Tuning a minibinder against a FixH family protein

The starting design is an 81-residue helical minibinder that rests its third and fourth helices against loops of its target, a FixH family protein.

Target sequence: MNIKHPARSFVLAQALTLAATFGALAAPEDYTFKIIGSELHQGAGAAITVSPTDLRTNAPASDAVIFTTRLDMAPEGMEGMTTPVEAVASGIPGQYQFKADLAMAGDWRFQIAAKVQGEAETVQGELILGVKP

Starting binder: DEERRRYRRRFRRKLEEMARLLLEDLGADPDDVYDLIQDLESDPILADAVMAYVDRIEDRSEFRKFMRKFFDFYLKVRRSQ

Predicted complex (target, then binder):
Amino acid sequence: MNIKHPARSFVLAQALTLAATFGALAAPEDYTFKIIGSELHQGAGAAITVSPTDLRTNAPASDAVIFTTRLDMAPEGMEGMTTPVEAVASGIPGQYQFKADLAMAGDWRFQIAAKVQGEAETVQGELILGVKP
Amino acid sequence: DEERRRYRRRFRRKLEEMARLLLEDLGADPDDVYDLIQDLESDPILADAVMAYVDRIEDRSEFRKFMRKFFDFYLKVRRSQ
């Protein structure tokens, strides 16, 4: 019973942790993307700013190259409703800005793939953007 | 130019197809269908987003499923505005 096992077998966990440490070197899962800035509204040229953040250090990745983006209305059941995403300069290290036309209010899914300096694998993330009228 | 005229013809044909499906197959309220068609004709951001997907749907079942989801969501958004 989960409530009654505070003794999670520390000895067993330590042995498994050592073995799992080798397999847990897949670095891309160590990042999250955070939304920076004010609320989003439907309309032309909405500005979307994200910060890829290293969860191990809580530091933004100022040397990332975002190479794939997708913005769609999958959260509203309309994955085929997409809009082009244009990268624009943010002027702030660790912040990456985009422009997109948001055709409807509602929840939009923003999928991001980035190459971060010093990471062997692609860093991927997914954000749900709440878009107001 | 000729590409823009071709797009407008496809757009109008698609609007007619959408309206017929909503009215005849899905039993939508004619006033609501009229409002959608007017919005698509007057809002190029919305029109482009819808056309970017529906213009490429070849399967009628997929088209019907999308149109039901889109129309239901459109009405929800319009009522909250």
């Amino acid at each position: 019973m989960n409530i009654k096992h505070p003794a999670r077998s520390f000895v067993l966990a330590q042995a498994l942790t050592l073995a799992a440490t080798f397999g847990a070197l897949a670095a891309p899962e160590d990042y999250t993307f955070k939304i920076i800035g004010s609320e989003l509204h439907q309309g032309a040229g909405a500005a979307i700013t994200v910060s890829p953040t290293d969860l191990r250090t809580n530091a933004p990745a100022s040397d990332a190259v975002i190479f794939t983006t997708r913005l769609d209305m999958a959260p509203e059941g309309m994955e085929g409703m997409t809009t082009p995403v244009e990268a624009v300069a943010s002027g702030i290290p660790g912040q990456y800005q985009f422009k997109a036309d948001l055709a409807m209010a509602g929840d939009w899914r923003f999928q991001i793939a980035a190459k971060v300096q010093g990471e062997a694998e692609t860093v991927q993330g997914e954000l749900i953007l709440g878009v107001k009228p | 130019d000729e590409e823009r005229r071709r797009y407008r013809r496809r757009f109008r044909r698609k609007l007619e197809e959408m309206a017929r499906l909503l009215l005849e197959d899905l039993g939508a309220d004619p006033d609501d269908v009229y409002d959608l068609i007017q919005d698509l004709e007057s809002d190029p951001i919305l029109a482009d987003a819808v056309m970017a997907y529906v213009d490429r749907i070849e399967d009628r079942s997929e088209f019907r499923k999308f149109m039901r989801k889109f129309f239901d969501f459109y009405l929800k958004v319009r009522r909250s505005q």

On binder helix 3, Ile45 meets target Gly43, Ala44 and Ala103, while Leu46, Ala49, Val50 and Tyr53 together cover target Gly80, Met81 and Met104. On helix 4, Phe66, Phe70 and Phe73 gather around target Met78.

All structures and outcomes here are computed predictions, not measurements. Each mutant is compared with the template, the best design so far. Residues belong to the binder unless marked as the target's.

1. Problem: Tyr53 touches target Gly80. Could you say whether Y53I is favourable for binding? Solution: No, it is predicted to be unfavourable. Ile53 reaches target Gly80 and Met81, but Val50 and Phe66 lose that methionine as Phe70 gains it, apparently a poor exchange.

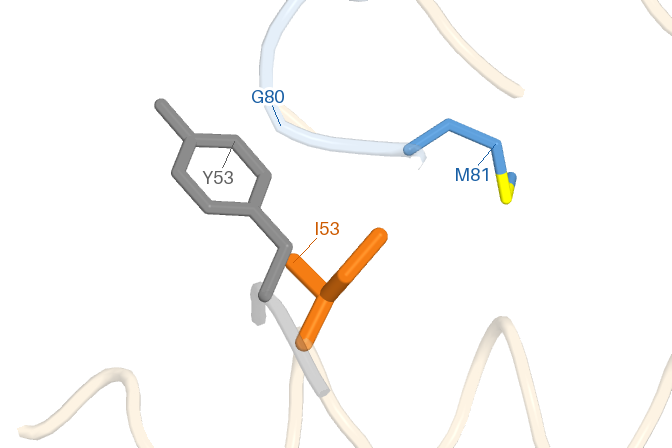
Y53I beside target Gly80 and Met81, with the old side chain gray, the new one orange and target residues blue. Only one of the repeated predictions is pictured each time, with dashes for its possible hydrogen bonds; some don't hold up in repeat predictions, and the text doesn't count them.

2. Problem: Val50 touches target Met81, and Gln81, at the binder's tail, touches target Pro133. Could V50T with Q81K weaken the interaction? Solution: Yes, predicted binding weakens greatly. Thr50 only grazes target Met81, and Lys81 trades target Pro133 for a faint contact with target Gln42. Either loss could be responsible.

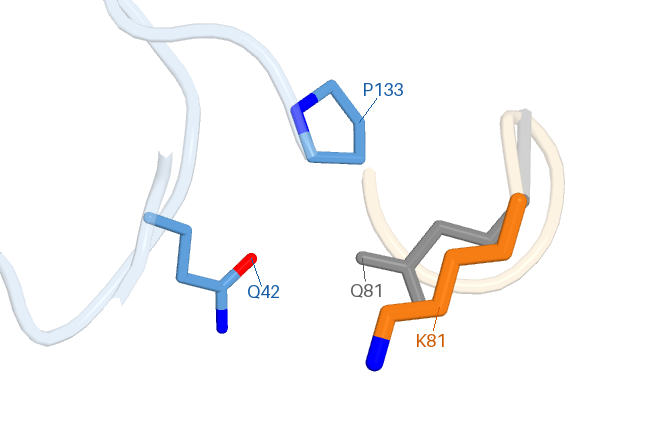
Q81K with target Gln42 and Pro133.

3. Problem: Tyr74, on helix 4, just brushes target Met104. True or false: Y74E makes a weaker binder. Solution: True, it is predicted to be far weaker. The mutant cannot be placed reliably on the target. Perhaps the ring supports the binder's fold in a way charged glutamate cannot.

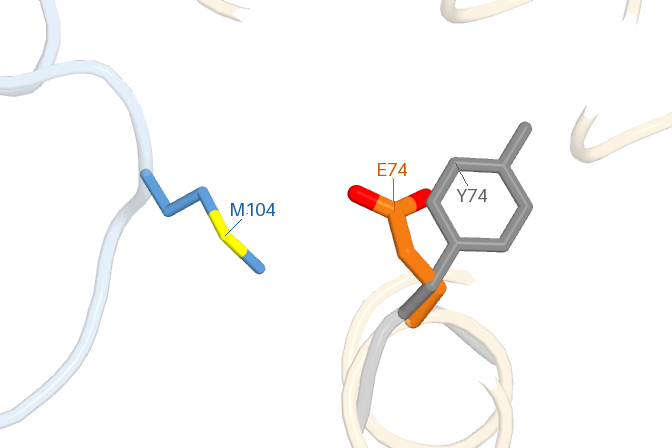
Y74E with target Met104.

4. Problem: Phe70 lies against target Met78 and Met104. Is F70Y bad news for binding? Solution: Yes, modelled binding suffers badly. Tyr70 keeps both methionines and Lys76 gains a salt bridge to target Glu76, while Ile45 loses target Gly43. The added hydroxyl may be costly to bury among nonpolar side chains.

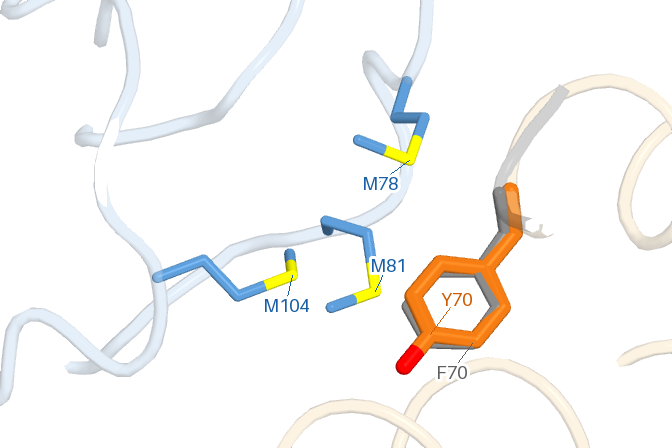
F70Y with target Met78, Met81 and Met104.

5. Problem: Tyr53 touches target Gly80, and Phe73 touches target Met73, Glu76, Met78 and Met104. Would you call Y53I with F73Y favourable? Solution: No, the prediction is unfavourable. Tyr73 keeps those neighbours and adds a hydrogen bond to the backbone of target Ala105. However, contacts around target Met81 rearrange as with Y53I alone, and the new bond seems unable to compensate.

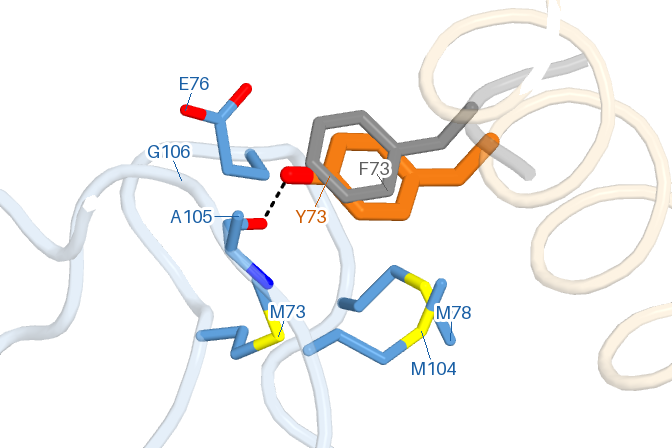
F73Y with target Met73, Glu76, Met78, Met104 and Ala105.

6. Problem: Phe73 spans target Met73, Glu76, Met78 and Met104. Could F73V weaken the interaction? Solution: Unlikely; it is predicted to strengthen it, and this mutant becomes the template. Val73 retains only target Met78 and Met104, but Leu46 gains target Ala103, Lys69 reaches target Gly77, and Lys76 forms a salt bridge with target Glu76. A smaller side chain may let its neighbours settle closer.

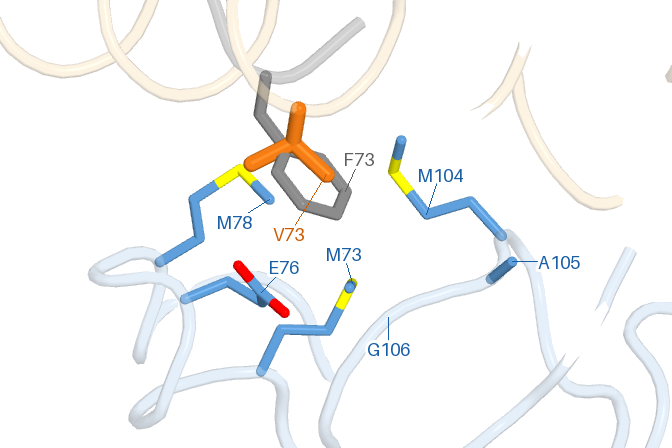
F73V with target Met73, Glu76, Met78 and Met104.

7. Problem: Lys69, on helix 4, touches target Gly77. True or false: K69R makes a weaker binder. Solution: False, it is predicted to be stronger, and K69R joins the template. Arg69 contacts target Glu76, Gly77 and Met78, and hydrogen-bonds to that glutamate's backbone. Its broad guanidinium group probably suits the exposed loop better than lysine's amine.

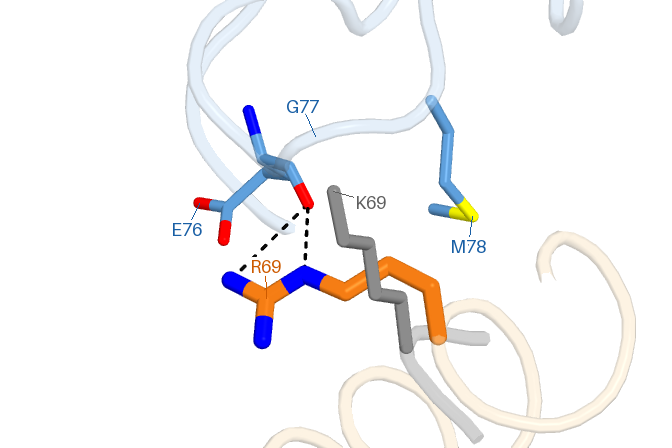
K69R with target Glu76, Gly77 and Met78.

8. Problem: Arg69 lies along target Glu76, Gly77 and Met78, making its backbone hydrogen bond. Is R69Y bad news? Solution: Yes, predicted binding drops sharply. Tyr69 touches only target Gly77, although Val73 picks up target Glu76. The rigid ring apparently cannot reproduce arginine's hydrogen bond or its fit along the loop.

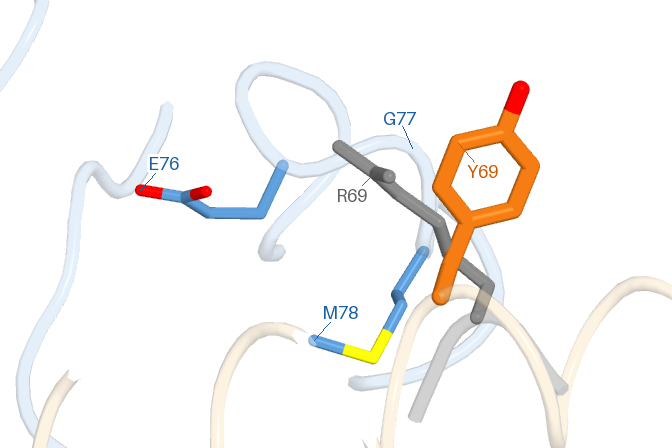
R69Y with target Glu76, Gly77 and Met78.

9. Problem: Ile45 now touches target Ala44, Asp101 and Ala103, and Phe70 touches target Met78 and Met104. Could you say whether I45L with F70L is favourable? Solution: It is neutral in the prediction, so the template stays. Both leucines keep those partners, and Leu45 adds target Gly43. Val73 gains target Glu76 while Leu46 loses target Ala103. These swaps seem to preserve the hydrophobic fit.

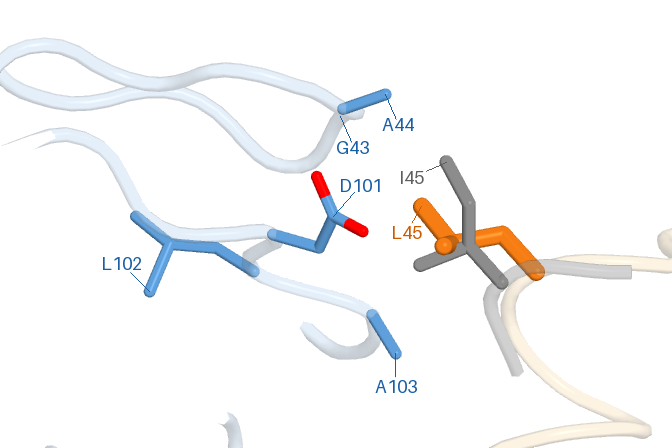
I45L with target Gly43, Ala44, Asp101 and Ala103.

10. Problem: Phe70 rests on target Met78 and Met104. Could F70L alone weaken the interaction? Solution: Unlikely; predicted binding stays similar, and the template keeps Phe70. Leu70 holds both methionines, though Leu46 again loses target Ala103. Taken with F70Y, this suggests that being nonpolar matters more here than being aromatic.

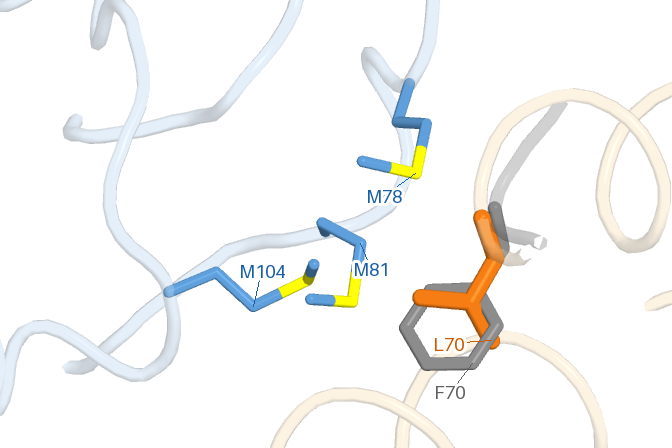
F70L with target Met78, Met81 and Met104.

11. Problem: Ile45 meets target Ala44, Asp101 and Ala103, and Phe66 meets target Met78 and Met81. True or false: I45G with F66D makes a weaker binder. Solution: True, it is predicted to be much weaker. Gly45 makes a backbone-to-backbone hydrogen bond with target Ala44, and Asp66 scarcely reaches target Met78. The binder shifts, with helix 3 giving up contacts to target Met81 and Met104 for others at target Gln42, Gly43 and Ala103. Lost hydrophobic anchoring is the likely cause, though the mutations' shares cannot be separated.

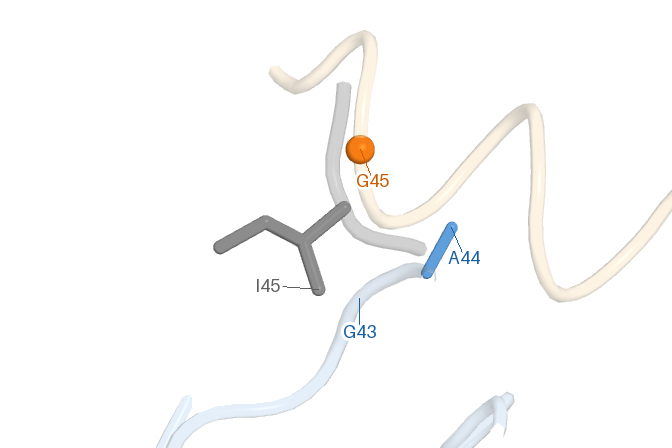
I45G with target Gly43 and Ala44, the old binder laid onto the new pose.

12. Problem: On helix 4, Arg60 has no lasting target contact, and Lys76 forms a salt bridge with target Glu76. Is R60E with K76R bad news? Solution: No, good news: predicted binding rises, and both mutations enter the template. Glu60 stays off the interface, and Arg76 keeps the bridge. Arginine may pair better, or Glu60 may help the binder's charge balance; the contacts do not settle it.

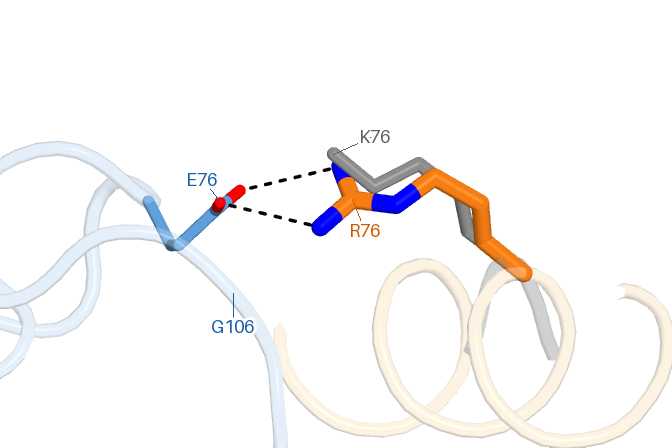
K76R with target Glu76 and Gly106.

13. Problem: Ser42, on helix 2, has no regular partner on the target. Would you call S42E favourable? Solution: It is predicted to be neither favourable nor harmful, and is not kept. Glu42 also finds no partner, which probably explains the indifference.

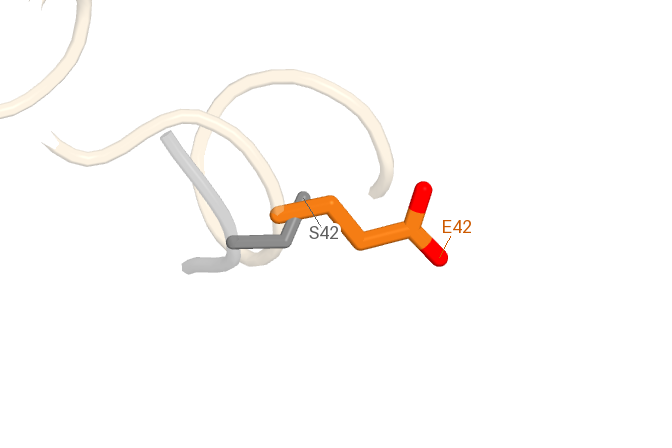
S42E, with no target residue close enough to draw.

14. Problem: Arg56, on helix 3, makes no consistent target contact, while Arg76 pairs with target Glu76. Could R56D with R76Y weaken the interaction? Solution: Yes, the modelled interaction weakens greatly. Neither new residue holds on to the target. The lost salt bridge is a plausible cause, but aspartate could also destabilize helix 3.

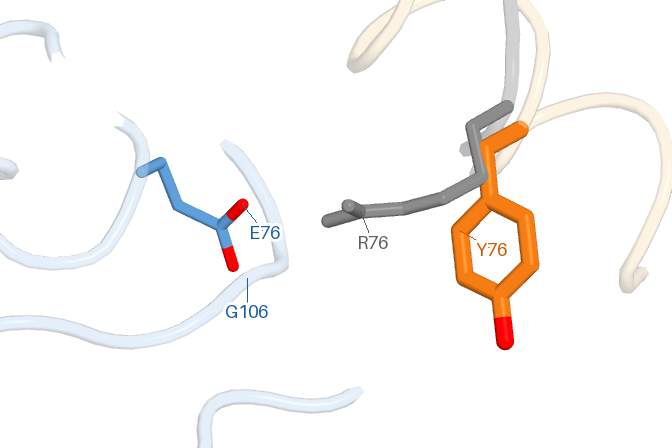
R76Y with target Glu76 and Gly106.

15. Problem: Val73 sits against target Met78 and Met104. True or false: V73I makes a weaker binder. Solution: True, it is predicted to be weaker. Ile73 keeps both methionines and adds target Glu76. Since phenylalanine also trails valine, extra bulk here probably hinders close seating.

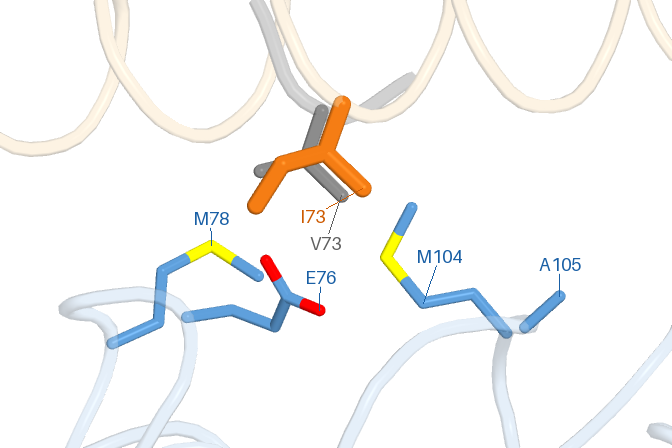
V73I with target Glu76, Met78, Met104 and Ala105.

16. Problem: Leu26, on helix 1, has no persistent contact with the target. Is L26F bad news? Solution: No, it is neutral news for predicted binding, and the template stays. Phe26 likewise remains outside the interface, where the larger ring seems tolerated.

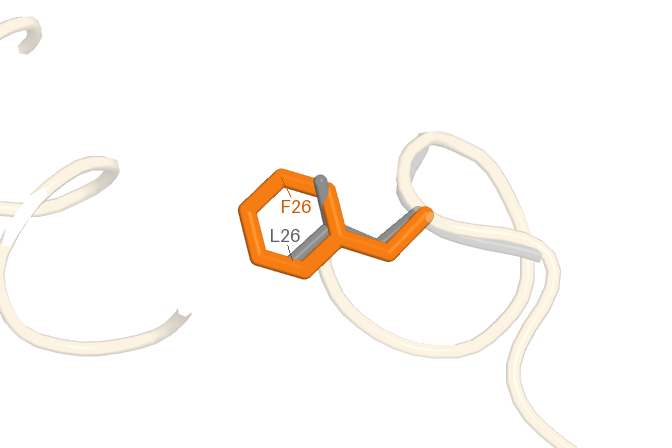
L26F, with no target residue near enough to show.

The best design carries R60E, K69R, F73V and K76R. It is predicted to bind far better than the starting design, with a confidently modelled interface.

Final binder: DEERRRYRRRFRRKLEEMARLLLEDLGADPDDVYDLIQDLESDPILADAVMAYVDRIEDESEFRKFMRRFFDVYLRVRRSQ

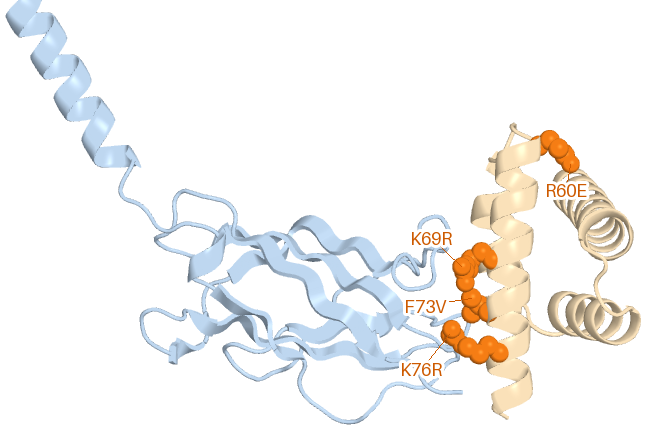
The final complex, with the target pale blue, the binder pale orange and side chains that differ from the start as orange spheres.

Against this target, the predictions favour a nonpolar face over the loop methionines. Ala49, Val50 and Phe66 cover target Met81, while Phe70 and Val73 span target Met78 and Met104. Position 70 accepts phenylalanine or leucine, and position 73 does best with compact valine among the residues tried. Alongside, isoleucine or leucine at 45 meets target Ala44 and Ala103, Leu46 meets target Ala103 and Met104, and Tyr53 covers target Gly80.

At the rim, the predictions favour arginine at 69 along the target's Glu76 to Met78 loop, although its hydrogen bond is absent from the final model. They also appear to favour a positive side chain at 76 facing target Glu76.

Avoid tyrosine at 69 or 70, extra bulk at 73, isoleucine at 53 and glutamate at 74. Paired mutations also caution, less conclusively, against glycine at 45, polar residues at 50 or 66, and giving up the salt bridge.